A nanobody against the bacterial co-chaperonin GroES

The nanobody covered a patch of GroES made of short strands and the loops beside them. This surface is rich in lysines, with leucines, isoleucines, tyrosines and a glutamate among them, so it offers both charged partners and nonpolar places to pack.

Target sequence: MKIRPIGKRVLIKLIKEEEKTASGIILPGAGDKDKPNMGEVIAVGTGEDMPNIKPGEKIIYSKYAGTEIKDGEEKYLVLNIEDVLAIID

Starting nanobody: QVQLVESGGGLVQPGGSLRLSCAASGFIFDFYDMNWYRQVPGQGLEWVTSIDDDGDTYYADSVKGRFTVSRDNPKSTVSLQMNSLKPEDTGVYYCMARHIVRGDLYHWGQGTQVTVSS

Here is the predicted structure of the unmutated complex.
Amino acid sequence: MKIRPIGKRVLIKLIKEEEKTASGIILPGAGDKDKPNMGEVIAVGTGEDMPNIKPGEKIIYSKYAGTEIKDGEEKYLVLNIEDVLAIID
Amino acid sequence: QVQLVESGGGLVQPGGSLRLSCAASGFIFDFYDMNWYRQVPGQGLEWVTSIDDDGDTYYADSVKGRFTVSRDNPKSTVSLQMNSLKPEDTGVYYCMARHIVRGDLYHWGQGTQVTVSS
């Protein structure tokens, strides 16, 4: 991993749902359920006035925000800090 | 400039096999679930199979055990191996990409004809 966000930005990885349904039923079709707009922080930028967000924390972000990044087999989202809505404890 | 281009269709006898391919461009493939649909003459679109961004696969009951979907993210392609083909598999096969978070963002290919006939 060589991506280091610059300024007031965070790099996240999208959170995978553990189960799609309580019964384990796999939903058929064209991805009928969207993935949540949540991510795990991988790296944090060095901008001043950054909130205290650390790698490993989970966040909720503005759904249509972010720049999609592919790095080999991995995919990430780079968000401006303004698009981070909440930290999930 | 988004494109999904299907290929590999053709005429095959019952019991035969075909491999369809769908090449994607103009978007980051890894952020999309990939789907195959087919249009059977005289009927509406029928969902055939899906493969999500994590590589988990899903099949309609009518094709389970005969069809195998796979994806190659580095090449931005999804493939459909169709074995033990039946006349009822005849139709136009469409590739469809749907964004994993923004589910109202999706793209369709133009389709490829599959004909299973003696």

Residues are numbered sequentially along each chain, not by an antibody scheme. All structures and outcomes were computed rather than measured, with the effect of each substitution inferred from how a predictive model rated the interface. Each candidate was built from and compared with the reference, the best design up to that point. Substitutions always refer to the binder.

The first candidate, D53T in CDR2, ranked far lower than the starting design. D53 had formed salt bridges with target K35 and K75 and packed against K75. Threonine is uncharged and cannot replace those bridges, which may be why no reliable binding pose emerged.

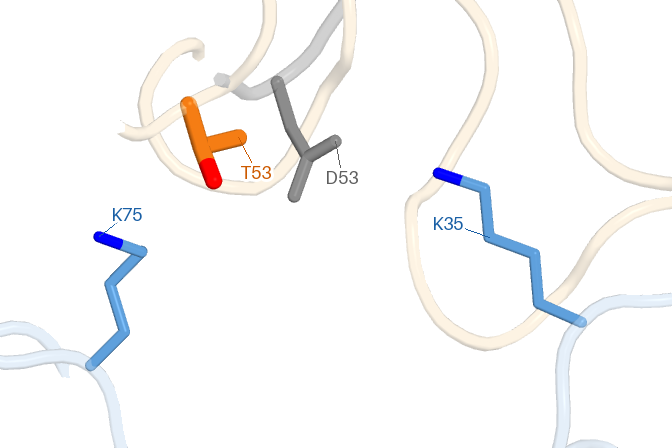
D53T near target K35 and K75, with the old side chain in gray, the new one in orange and target residues in blue. The close-ups each come from a single predicted structure, whose polar contacts are dashed; some don't hold up in repeat predictions, and the text doesn't count them.

With D30W in CDR1, predicted binding was much weaker. The aspartate had lain against target K70 and paired with its charge. Tryptophan could in principle pack along a lysine, but the complex could no longer be placed with confidence, suggesting that bulk was a poor exchange for charge.

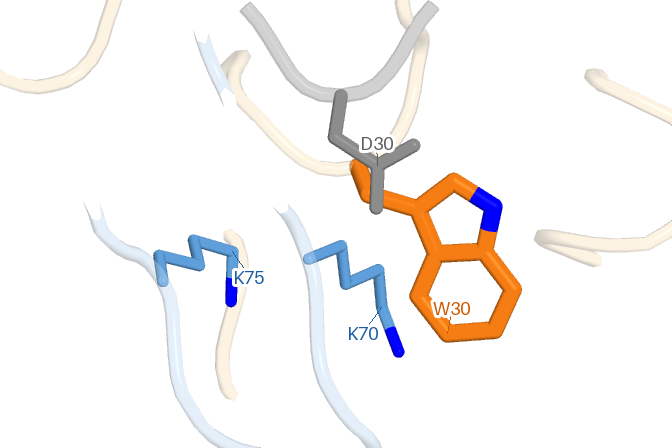
D30W with target K70 and K75.

D54T made a poorer predicted binder, though the drop was smaller than the previous two. This CDR2 aspartate had packed on target K16 and formed salt bridges with K16 and K35. The variant's pose was uncertain, and the lost negative charge is again a likely cause.

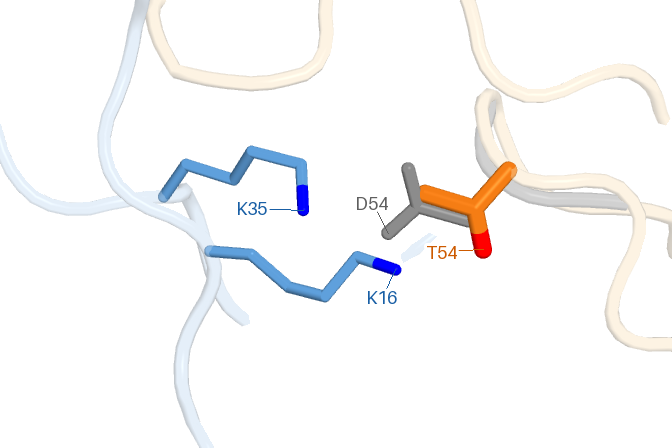
D54T laid onto the reference pose, with target K16 and K35.

F31Q, in CDR1, ranked far lower. The phenylalanine ring had rested against target L14, E68 and K75, whose side chains all offer some nonpolar carbon. Glutamine is polar and flexible, probably a poor stand-in for that ring, and it gave no dependable pose.

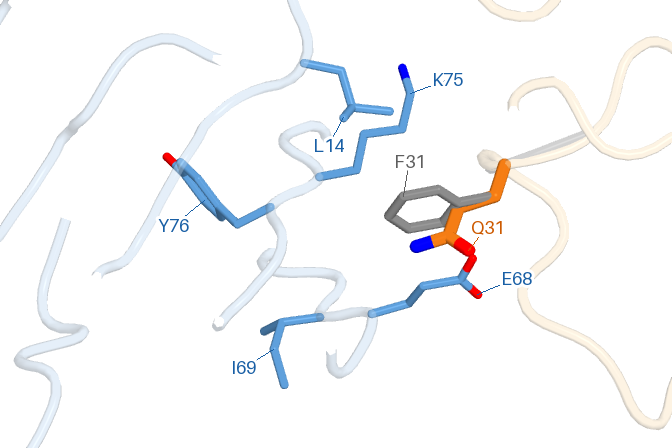
F31Q laid onto the reference pose, with target L14, E68, I69, K75 and Y76.

Predicted binding was also much weaker with F31L. Leucine kept the position hydrophobic, yet the model again failed to settle on a complex. Together the two variants suggest that the size or flat shape of phenylalanine mattered, beyond its being nonpolar.

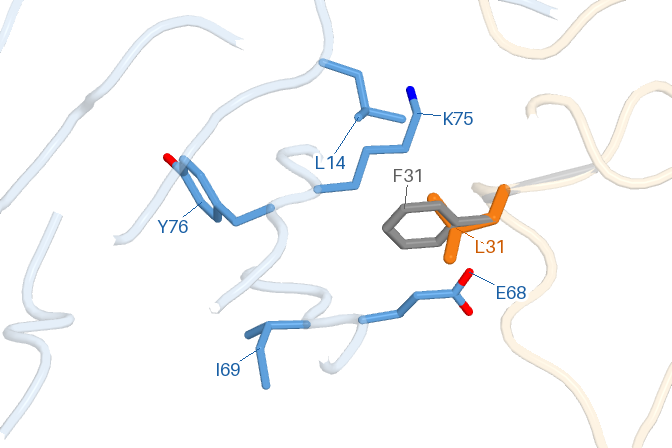
F31L laid onto the reference pose, with target L14, E68, I69, K75 and Y76.

R102E, a charge reversal in CDR3, ranked far higher and became the reference. Arginine had packed on target Y64 and formed a salt bridge with E68. In a shifted pose, glutamate packed on target K63 and Y64 and hydrogen-bonded to N37 and the backbone of Y64. Binder I100 gained packing on target K16 while binder D54 lost it. The new hydrogen bonds, and perhaps a better charge match to this lysine-rich surface, appear to have outweighed the lost bridge.

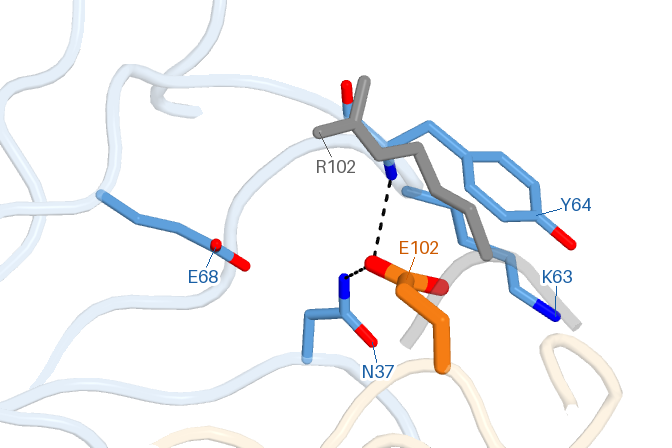
R102E with target N37, K63, Y64 and E68.

D30S/F31A/D54T/G103M was a much poorer predicted binder, with no trustworthy pose. It removed the salt bridges from binder D30 to target K70 and from binder D54 to target K16, along with the F31 ring, which now touched target L14, E68, I69 and K75. Binder G103 had no consistent contact to lose. Three of these positions had already proved sensitive, but the blame cannot be divided among them.

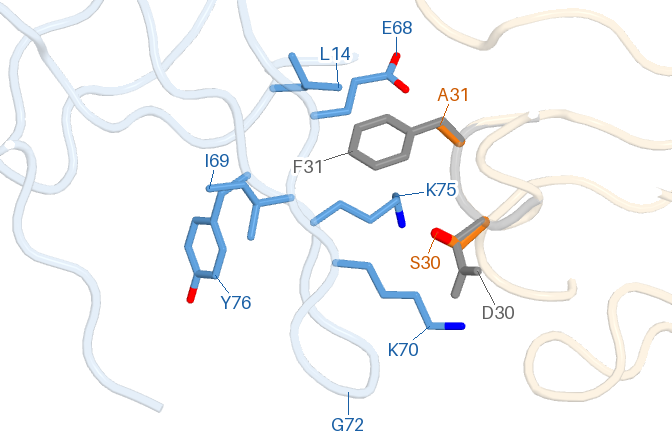
F31A and D30S laid onto the reference pose, with target residues including L14, E68, K70 and K75.

I28R/F31H/H99N/I100V ranked far lower, and its placement was unreliable. In the reference, binder I28 packed on target E68 and K70, H99 hydrogen-bonded to target E68, and I100 packed on target L14 and K16. The candidate put a positive charge near a lysine, made the ring at 31 smaller and more polar, and shortened two CDR3 side chains. Any of these could have contributed.

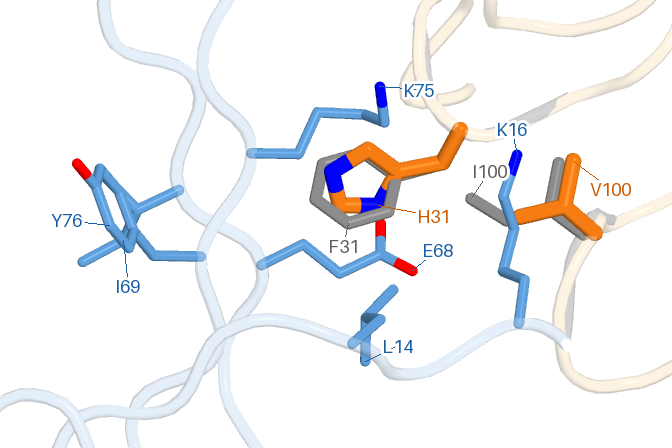
F31H and I100V laid onto the reference pose, with target residues including L14, K16, E68 and K75.

D56W, in CDR2, left predicted binding about the same. Neither aspartate nor tryptophan made lasting contact with the target, and losing the packing of binder I100 on target K16 had no evident cost. Unlike the aspartates at 53 and 54, this one seemed dispensable. The reference kept D56.

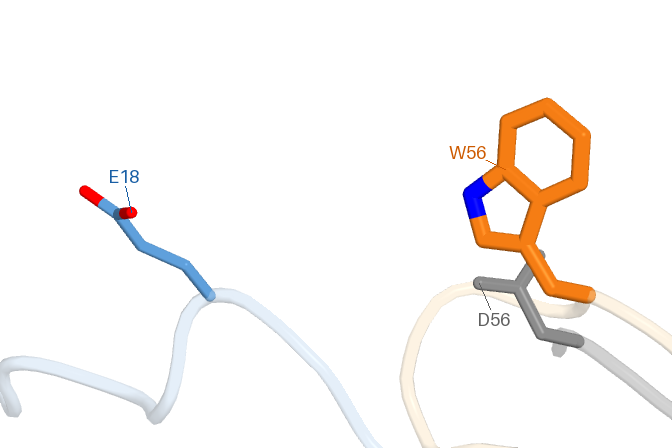
D56W with target E18.

D56H likewise ranked level with the reference and was not kept. Histidine also found no regular partner, and the same contact between binder I100 and target K16 disappeared. Tolerance of such different side chains fits a position outside the working interface.

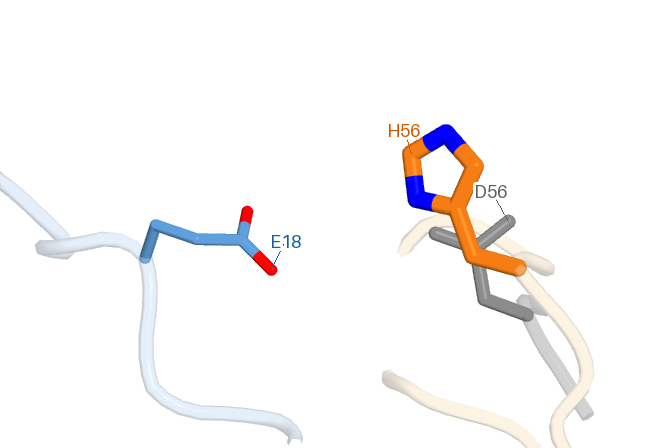
D56H with target E18.

Y106V, in CDR3, was neither a better nor a poorer predicted binder. The tyrosine had packed on target P28, and valine did not keep that contact. Binder Y58 and I100 also lost their packing on target K20 and K16, respectively. These contacts apparently contributed little, and the reference stayed as it was.

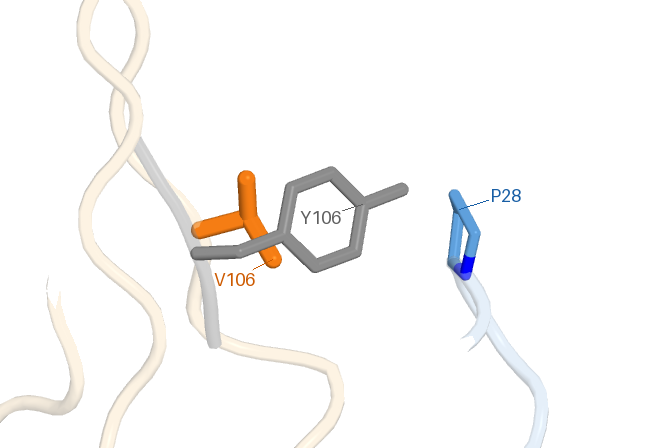
Y106V with target P28.

With V101F in CDR3, predicted binding was stronger, and this candidate became the reference. Valine had touched target L14 and N37. Phenylalanine packed against target I12, K13, L14, K75, Y76 and L77, and its backbone hydrogen-bonded to Y61. The ring probably filled a largely nonpolar patch on the strands that valine was too small to cover.

The pose shifted as well. Binder F31 gained packing on target K70 and lost L14, H99 packed on target E68, and D104 formed a salt bridge with target K63. Binder D30 and I100 lost their packing on target K75 and K16, respectively.

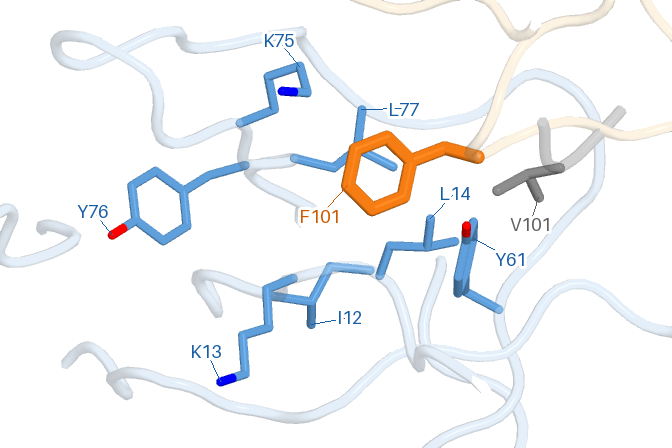
V101F with target I12, K13, L14, Y61, K75, Y76 and L77.

E102P ranked far lower. The glutamate's hydrogen bonds to target N37 and the Y64 backbone disappeared, as did its packing on K63 and Y64, and proline only grazed the target between L14, P36, N37, M38 and Y61. Binder G103 gained a backbone hydrogen bond to target N37, but F101 lost its bond to target Y61. Proline lacks a polar side chain and constrains the backbone, so it may have disturbed its neighbor too.

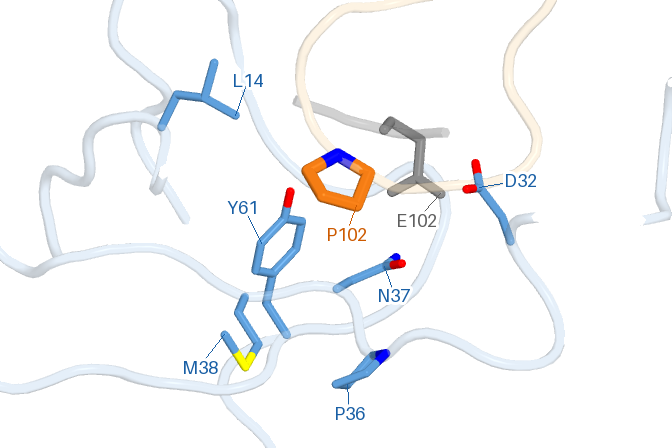
E102P, with the old binder laid onto the new pose, near target residues including L14, P36, N37 and Y61.

D56W/Y58T/H99N/G103P was a better predicted binder and became the reference, carrying all four substitutions forward. Position 56 still had no stable contact, and threonine at 58 gave up the tyrosine's packing on target K20. Asparagine at 99 kept the hydrogen bond to target E68 without histidine's packing, while proline at 103 brushed target K35 and N37, much as glycine had brushed N37. Binder I28 lost its packing on target E68, and F101 its packing on target I12.

These contacts do not explain the gain. Proline might have stiffened CDR3 in a useful shape, but no single substitution can be credited, and D56W alone had made no difference earlier.

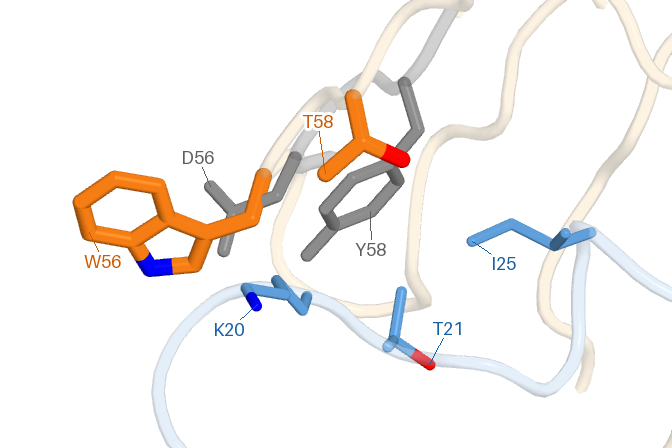
Y58T and D56W with target K20, T21 and I25.

Y106S ranked about the same and was not adopted. The pose shifted, but neither tyrosine nor serine held a contact with the target. As with valine earlier, the outcome suggested that little depended on this side chain.

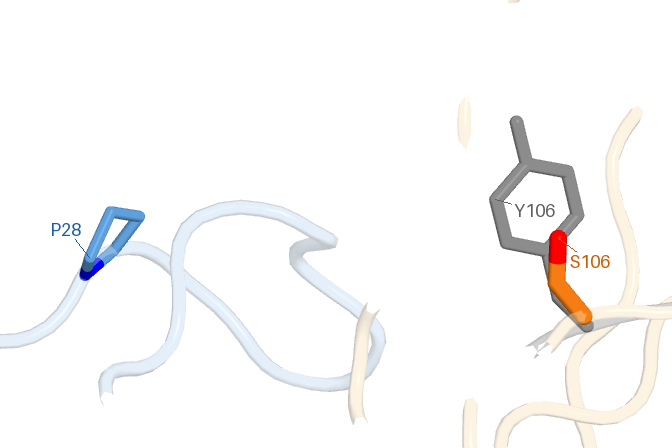
Y106S with target P28.

Predicted binding was much weaker with E102L. Leucine made only glancing contact with target N37 and the stretch from Y61 to A65, losing the glutamate's hydrogen bonds and firm packing. Binder F101 regained target I12, which did not compensate. Since leucine lacks proline's backbone constraint, this result points more directly to a need for glutamate's polar, negatively charged tip.

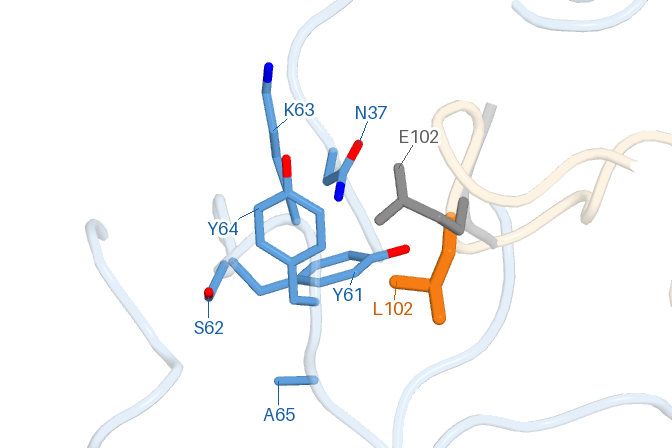
E102L with target N37, Y61, S62, K63, Y64 and A65.

F101L ranked far lower. Phenylalanine had been packing on target K13, L14, K75, Y76 and L77, with its backbone bonded to Y61, whereas leucine yielded no convincing pose. Like valine, it may have been too small to cover the patch, although that does not explain why the earlier valine designs held a pose and this one did not.

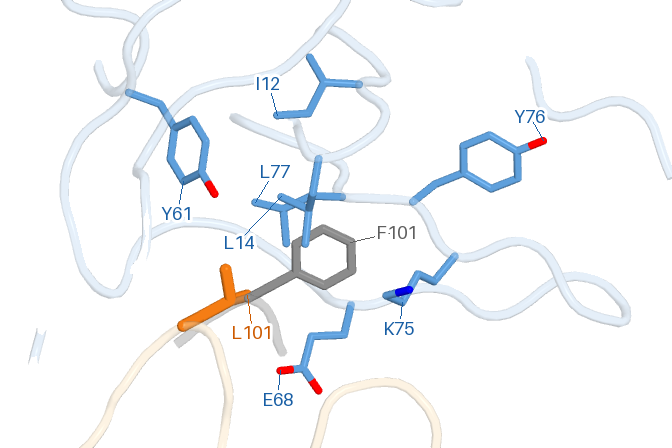
F101L with target residues including I12, L14, Y61, K75, Y76 and L77.

D33T/N35H/D53Y/N99D gave a much poorer predicted binder that could not be confidently positioned. Binder D33 and N35 had made no sustained contact, but D53 had formed salt bridges with target K16 and K75, and N99 had hydrogen-bonded to target E68. Tyrosine removed those bridges, and aspartate at 99 would have faced a like charge. Both are plausible causes, though neither was isolated.

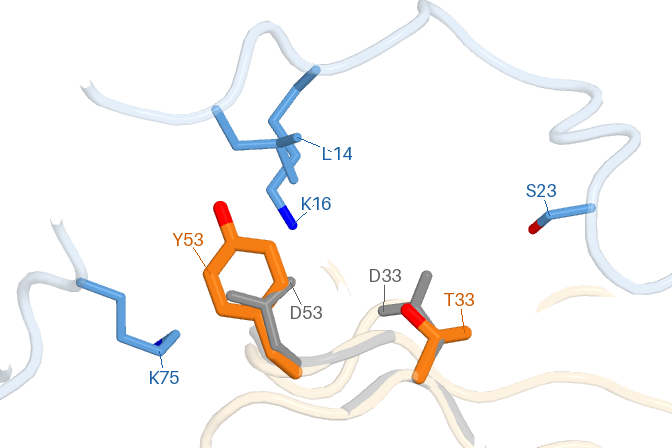
D53Y and D33T laid onto the reference pose, with target L14, K16, S23 and K75.

The best design overall was therefore the reference carrying D56W/Y58T/H99N/V101F/R102E/G103P. It ranked far higher than the starting nanobody, and its interface was predicted with confidence.

Final nanobody: QVQLVESGGGLVQPGGSLRLSCAASGFIFDFYDMNWYRQVPGQGLEWVTSIDDDGWTTYADSVKGRFTVSRDNPKSTVSLQMNSLKPEDTGVYYCMARNIFEPDLYHWGQGTQVTVSS

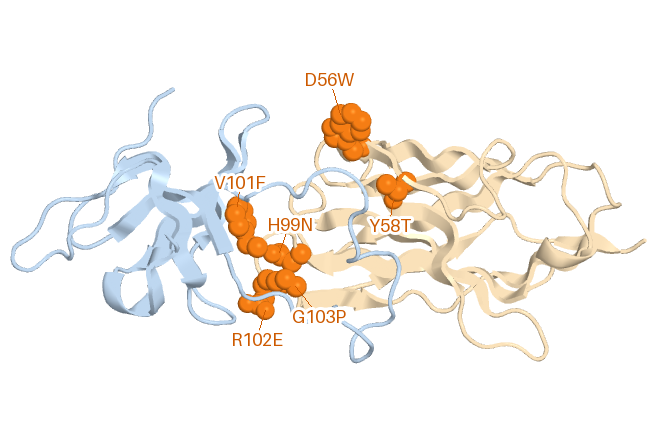
The whole final complex, with the target in pale blue, the binder in pale orange and side chains that differ from the start as orange spheres.

Against this surface, the predictions favor acidic side chains facing the lysines. In the final model, binder D30 paired with target K70, D52 with K16, D53 and D54 with both K16 and K75, and D104 with K63. Substitutions at 30, 53 and 54 supported their importance, while 52 and 104 were never varied. At binder position 102, glutamate, hydrogen-bonded to target N37 and the Y64 backbone, was preferred to arginine, proline and leucine.

The predictions also favor two phenylalanines: binder F31 against target E68, I69, K70 and K75, and binder F101 against the strand patch around target L14, Y76 and L77. Binder I100 added packing on target L14 and K75, and N99 supplied a hydrogen bond to target E68. Framework residues Y37, W47 and W108, also untested, packed on the target loop between G24 and P28.

The changes to avoid, by these predictions, are removing the acids at 30, 53, 54 or 102 and replacing either phenylalanine with a smaller side chain, even a hydrophobic one such as leucine. Binder positions 56 and 106 tolerated varied side chains and offered no predicted gain when changed alone.